Researcher: The target is an EsaB/YukD family protein from Gemmiger.

Target sequence: MILVEVSVPALGHSYDFELEETARVELLIREMVETICQKERLQAFEEGQPFSLYSPEGRARLDPQGTLARNGVRAGQQLLLL

Starting binder: MRSSAKPRSANESEVYIKLLLEAFEIALEALAEIEDEDSEEYIEIAKLIEKILYYIYRYLLKKARQ

Structure prediction before any mutation:
């Protein structure tokens, strides 16, 4: 697992997550969204809009079918969930 | 059941405009490389750009009200 900071513009908050770098990005997105919704007691955050992860340092949208490791994400990076 | 995404802490941070501007630039560059404007990839990136612009707009409105 690697520690990353995930900024969420929809909420105006950022969150520190430990993410399994060998898991698919699409799974990580789903689990993070579920966790944030439980923590914030929100349902509107999940209203059918797909989310993507962006790596500003890697200058790329992460491939949802790939892994963090395959996308070159490293511990301590900032990611953007939008 | 084992989770692949474990929250370490929940931090409140209001500063993310630089990340949004970087994401906007990256999305525009990706869009410029796709010639087929009817492709699923083009449409997906165009929708993402709209979303980024909306959040930038929300940030600017919040700053104007301060």
């Amino acid at each position: 697992m690697i520690l990353v900071e995930v900024s969420v513009p929809a909420l105006g908050h950022s969150y520190d997550f430990e993410l399994e770098e060998t898991a698919r990005v699409e799974l990580l997105i789903r689990e993070m969204v579920e966790t944030i919704c439980q923590k914030e007691r929100l349902q509107a955050f999940e209203e059918g809009q797909p989310f993507s992860l962006y790596s500003p340092e890697g200058r790329a949208r992460l491939d949802p079918q790939g892994t963090l490791a395959r996308n070159g994400v490293r511990a301590g990076q900032q990611l953007l969930l939008l | 059941m084992r989770s692949s995404a474990k929250p370490r802490s929940a931090n409140e941070s209001e500063v993310y405009i630089k990340l949004l501007l970087e994401a906007f630039e990256i999305a525009l560059e990706a869009l410029a490389e796709i010639e087929d404007e009817d492709s699923e990839e083009y449409i997906e990136i165009a929708k993402l750009i709209e979303k980024i612009l909306y959040y930038i707009y929300r940030y600017l409105l919040k700053k104007a009200r301060q």

Modeller: All structures and effects on binding here are computed estimates, with no experimental test behind them.

Researcher: What does S3K do, in a loop near the binder's N-terminus?

Modeller: The starting binder has no reliable placement on the target, so S3 has no contacts to describe. With lysine it ranks about the same and still cannot be placed. The start remains the running best.

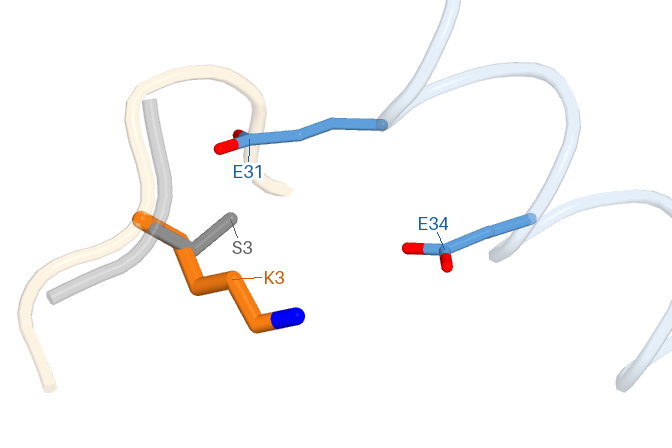
S3K near target E31 and E34, with the old side chain gray, the new one orange and target residues blue. Each close-up shows one of several predicted models, with close polar atoms joined by dashes; the description keeps to bonds found in a majority of the models.

Researcher: What about N11A in the binder's strand, with E14A and E29Q in its first helix?

Modeller: Their original contacts are unknown too. The ranking hardly moves, and removing two negative charges and trimming the asparagine leaves the docking unresolved. The swaps are dropped.

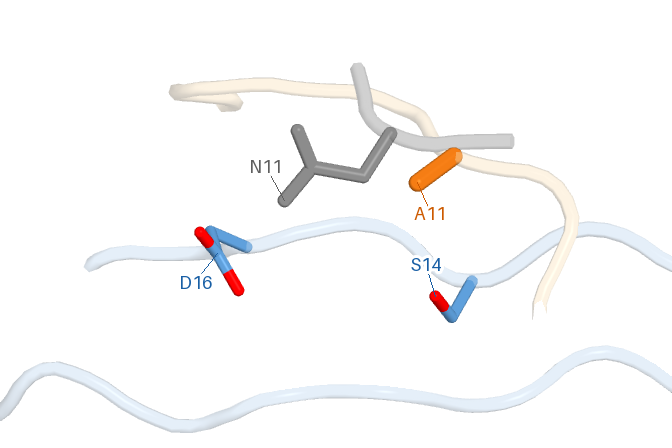
N11A with target S14 and D16.

Researcher: And A23I, replacing a small side chain with no known partners in the first helix?

Modeller: This design is a far better predicted binder and becomes the running best. It now has a well-defined pose, with binder I23 against target Y54 and P56. The larger hydrophobic side chain probably reaches a surface that alanine cannot, helping to anchor the helix.

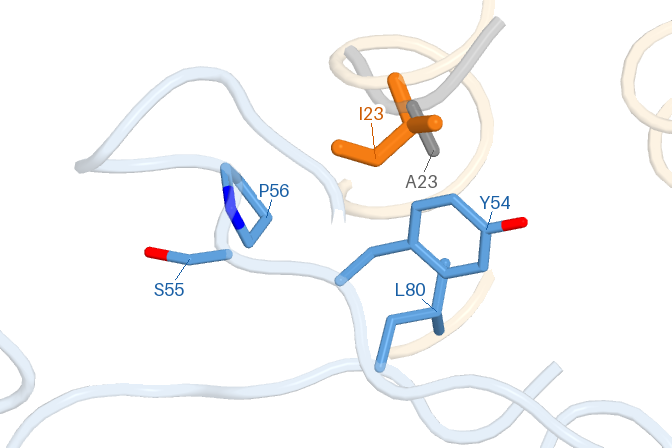
A23I with target Y54, S55, P56 and L80.

Researcher: A turn along that helix, I26 rests against target R59. How does I26V fare?

Modeller: The modelled interface improves, and the swap is kept. Valine still touches target R59, while binder I23 now also reaches target L80. A smaller neighbour may let the helix settle more snugly.

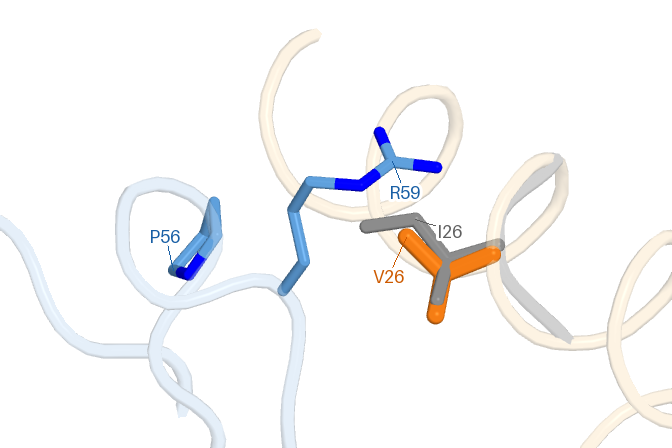
I26V with target P56 and R59.

Researcher: What happens with S3A, Y16F and I23F together?

Modeller: Binder S3 only grazes target M1 and E31. In the first helix, Y16 lies against target P9 and G12, and I23 against target Y54, P56 and L80. The design ranks far worse and loses its defined pose. Phenylalanine might fit poorly at 23, or the tyrosine hydroxyl might matter, but the effects cannot be separated.

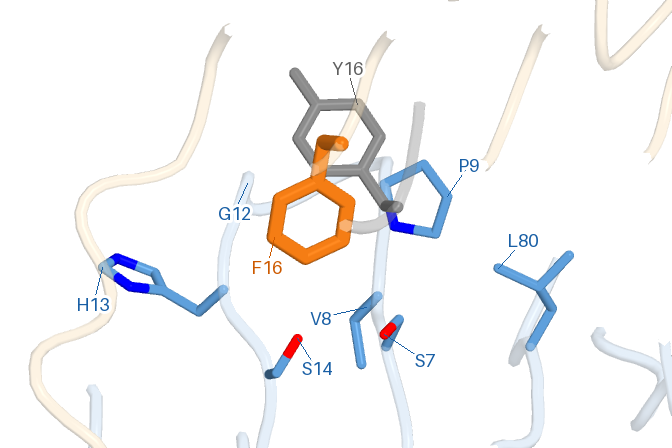
Y16F with nearby target residues, including P9 and G12.

Researcher: How about A5I, R8S and S9T along the binder's strand?

Modeller: A5 touches target F17 and makes a backbone hydrogen bond to target E31. Binder R8 and S9 pair with the backbone of target D16; S9 also bonds to its side chain, and R8 forms a salt bridge with target E18. The result is a poorer predicted binder. I5 contacts target F17, L19, E31 and M32, but the salt bridge and the hydrogen bonds from binder positions 5 and 9 disappear. Those losses probably outweigh the added packing.

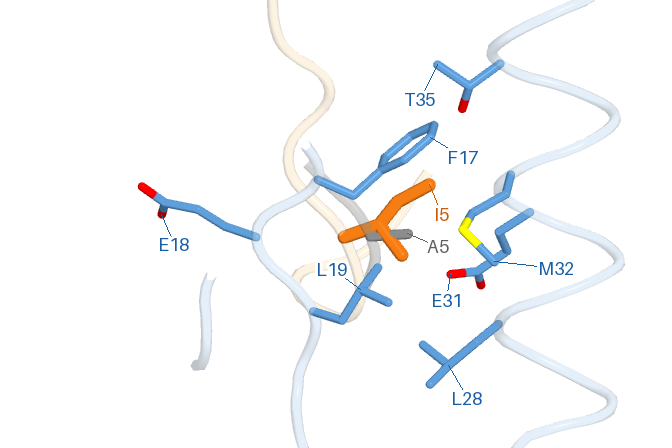
A5I with target residues including F17, L19, E31 and M32.

Researcher: V15, in the first helix, only brushes target E5, S7, S14 and Q78. What does V15L do?

Modeller: It leaves the ranking about level and is not kept. Leucine sits more fully against target E5, S7 and Q78, and binder Y16 gains a backbone hydrogen bond to target S7. Extra hydrocarbon may earn little on such a polar patch.

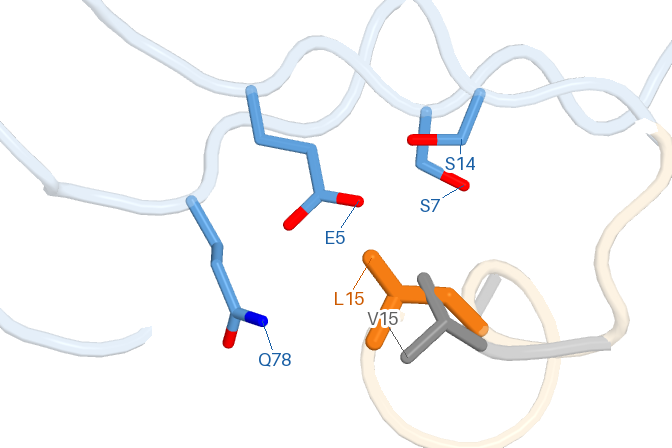
V15L with target E5, S7, S14 and Q78.

Researcher: In the binder's second helix, Y55 covers target P9, A10 and L82. What about Y55F?

Modeller: The design ranks much the same, so tyrosine stays. Phenylalanine retains target P9 and A10 but loses L82, and binder I23 loses target L80. The hydroxyl appears dispensable.

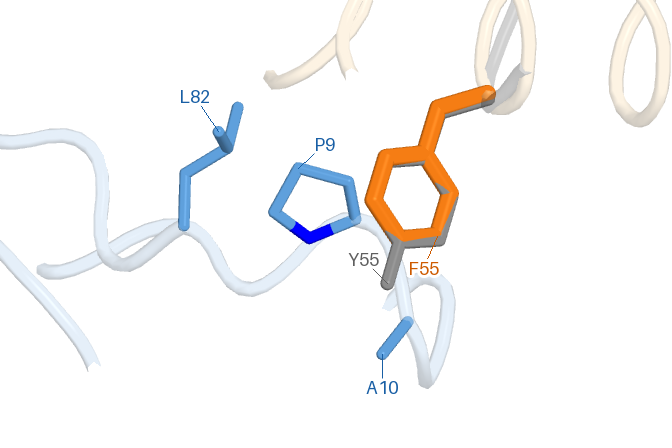
Y55F with target P9, A10 and L82.

Researcher: And E12D in the strand, combined with Y16R and L20I in the first helix?

Modeller: E12 touches target H13, Y16 touches target P9 and G12, and L20 meets target P9, L80 and L82. The modelled interface deteriorates. D12 makes only glancing contacts and I20 loses target L82, although R16 keeps tyrosine's partners and bonds to the backbone of target G12. The pose shifts, with the binder's N-terminal stretch giving up bonds to target E20 and E31 for contacts at D16 and F17. Altered helix packing may displace the strand, but no single swap can be blamed.

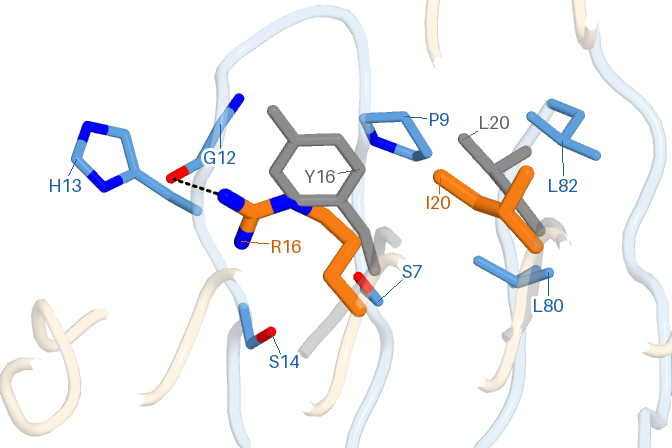
Y16R and L20I with target residues including P9, G12, L80 and L82.

Researcher: Returning to binder Y55, over target P9, A10 and L82, what does Y55N give?

Modeller: A poorer predicted binder. Asparagine reaches only target P9. Since phenylalanine is tolerated, the likely requirement is a large, mostly nonpolar side chain spanning target P9 and A10.

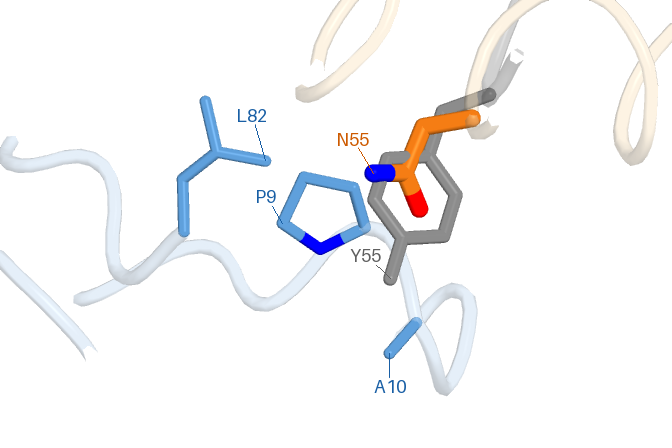
Y55N with target P9, A10 and L82.

Researcher: E22 in the first helix leans on target P56. Does E22Q change anything?

Modeller: The ranking is essentially unchanged, and the running best stands. Glutamine keeps that contact, though binder I23 loses target L80. The negative charge seems unnecessary beside the proline.

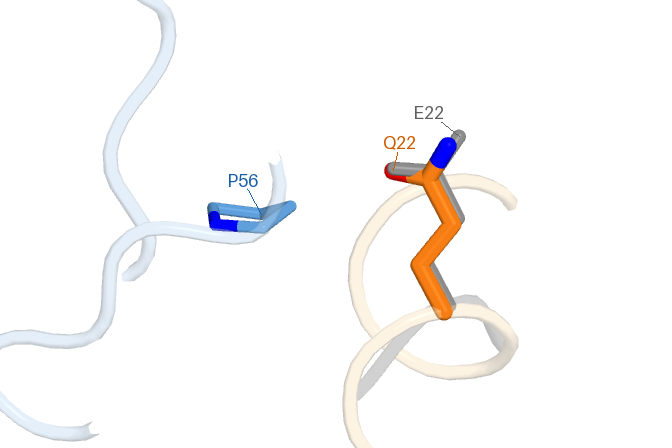
E22Q with target P56.

Researcher: What comes of S4Y, N11R and V15E?

Modeller: The backbone of S4, in the binder's opening loop, bonds to target E20 and E31. N11 pairs with the backbone of target S14, and V15 skims the polar patch around target Q78. This design ranks better and becomes the running best. The backbone bonds survive, while Y4 adds packing against target E20, A23 and E31. R11 lies along target S14 and forms a salt bridge with target E5, and E15 hydrogen-bonds to target Q78. Broader coverage and matched polar groups could both help, but the credit belongs to the set.

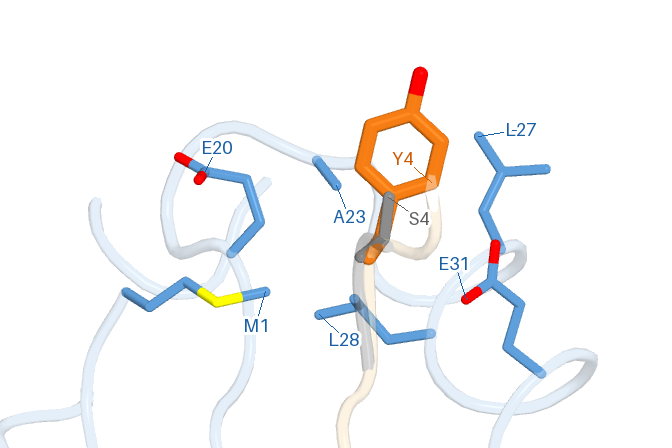
S4Y with target residues including E20, A23 and E31.

Researcher: Binder A10 sits in the strand against target Y15. How does A10S do?

Modeller: It ranks about level and is not carried forward. Serine keeps that contact and adds a hydrogen bond to target K39, but binder L48 and I52 lose touch with target L82. The gain and losses may cancel.

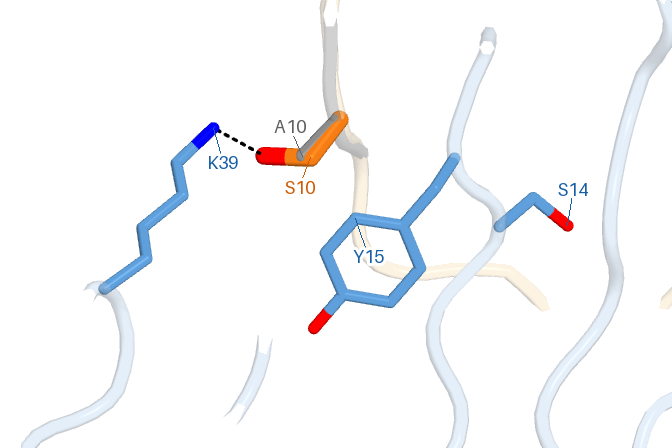
A10S with target S14, Y15 and K39.

Researcher: What about A5I alone, where alanine touches target F17 and bonds through its backbone to target E31?

Modeller: There is no clear change in rank, so alanine stays. Isoleucine again spreads over target F17, L19, E31 and M32 without the hydrogen bond, and binder K6 gains packing against target E18. This points to R8S, S9T or both as the cause of the earlier decline, although the surrounding sequence now differs.

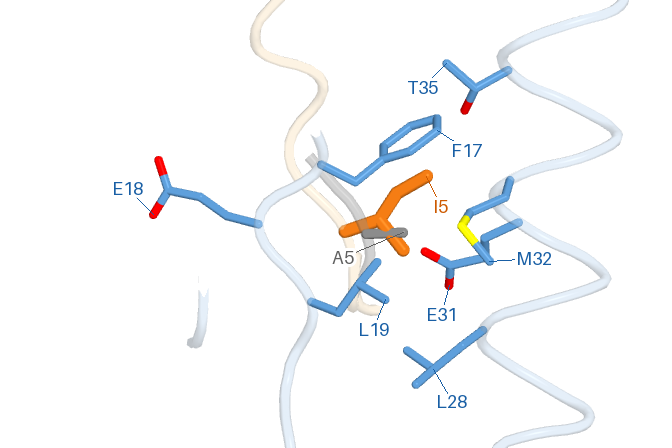
A5I with target residues including F17, E18, L19, E31 and M32.

Researcher: In the binder's strand, S9 bonds to both the backbone and side chain of target D16. What does S9D do?

Modeller: The design is a comparable predicted binder and is not adopted. Aspartate loses the side-chain bond and brings a negative charge against target D16, yet the backbone pairing holds. That pairing may matter more here than the side chain.

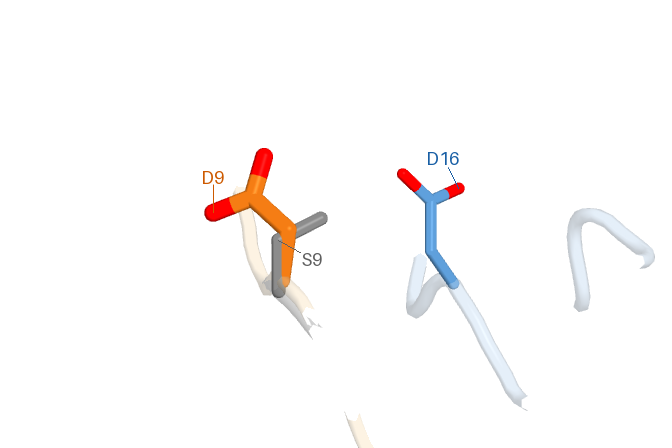
S9D with target D16.

Researcher: And K51L, where lysine in the second helix touches target L82?

Modeller: It ranks about the same, leaving the running best in place. Leucine contacts target L82 too, but binder L48 and I52 no longer do. Lysine's hydrocarbon stem may already supply the useful packing.

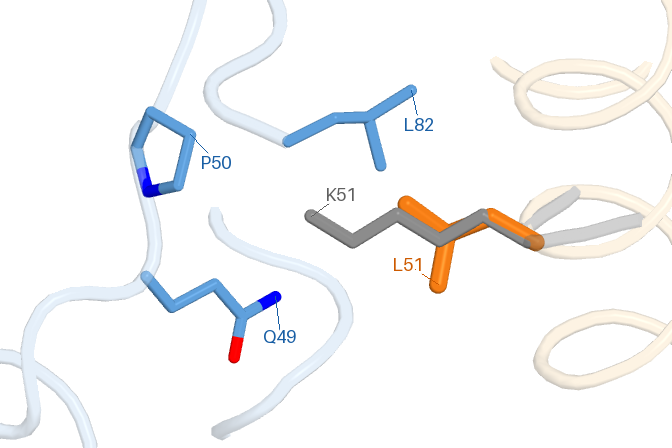
K51L with target Q49, P50 and L82.

Researcher: How do R8Q, Y16R and I52V behave together?

Modeller: R8 pairs with target D16 and forms the salt bridge to target E18. Y16 covers target P9 and G12, and I52, in the second helix, touches target L82. The modelled interface deteriorates sharply, leaving no dependable pose from which to read contacts. Weakening the strand and both helices at once is a plausible cause. Both designs containing Y16R rank worse, but neither isolates it.

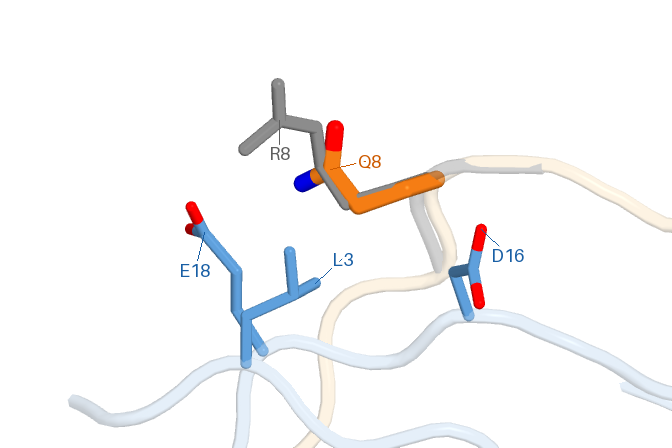
R8Q with target L3, D16 and E18.

Researcher: What about E15N, L20H and I23F, all in the first helix?

Modeller: E15 bonds to target Q78, while L20 and I23 together cover target P9, Y54, P56, L80 and L82. This is a far poorer predicted binder, with no trustworthy placement. Polar histidine and bulky phenylalanine may disrupt that hydrophobic fit. I23F appears in two designs that lose their pose, always alongside other swaps.

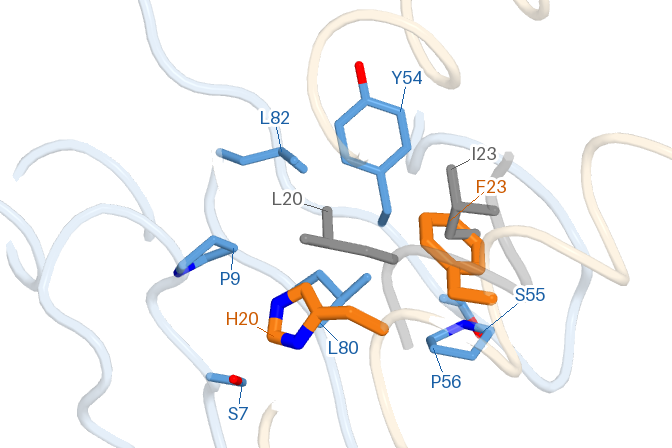
I23F and L20H with target residues including P9, Y54, P56, L80 and L82.

Researcher: Which design is best overall?

Modeller: The one carrying A23I, I26V, S4Y, N11R and V15E. It ranks far better than the start, and its interface is confidently predicted.

Final binder: MRSYAKPRSARESEEYIKLLLEIFEVALEALAEIEDEDSEEYIEIAKLIEKILYYIYRYLLKKARQ

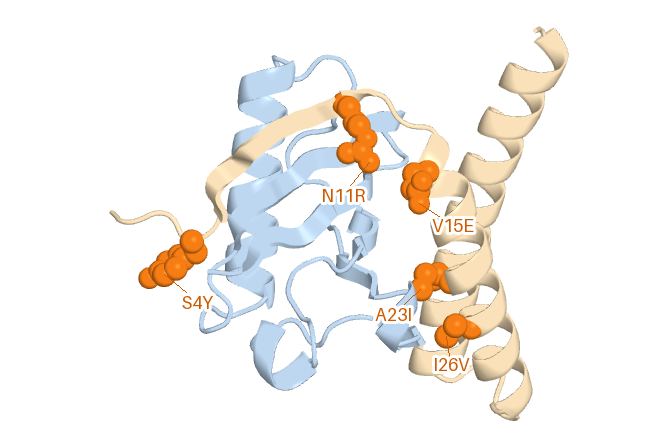
The final complex, with the target pale blue, the binder pale orange and side chains that differ from the start as orange spheres.

Researcher: What does this target want from a binder?

Modeller: The predictions favor hydrophobic coverage of target P9, Y54, P56, L80 and L82. The clearest evidence is for isoleucine at binder position 23, with the smaller valine at 26. Binder Y16, L19, L20, L48, K51 and I52 complete that face, along with an aromatic ring at 55, either tyrosine or phenylalanine.

They also favor backbone pairing along target G12 to E20, supplied by binder positions 4 to 13. Around it, binder arginines 8 and 11 meet target E18 and E5, E15 bonds to target Q78, and Y4 adds packing, though their individual benefits are not isolated. Extra hydrophobic character at binder positions 5, 15 or 51 brings no clear predicted gain. The predictions argue against a small polar residue at 55 and, less certainly because the swaps come in groups, against phenylalanine at 23 or replacing binder R8, Y16 or L20.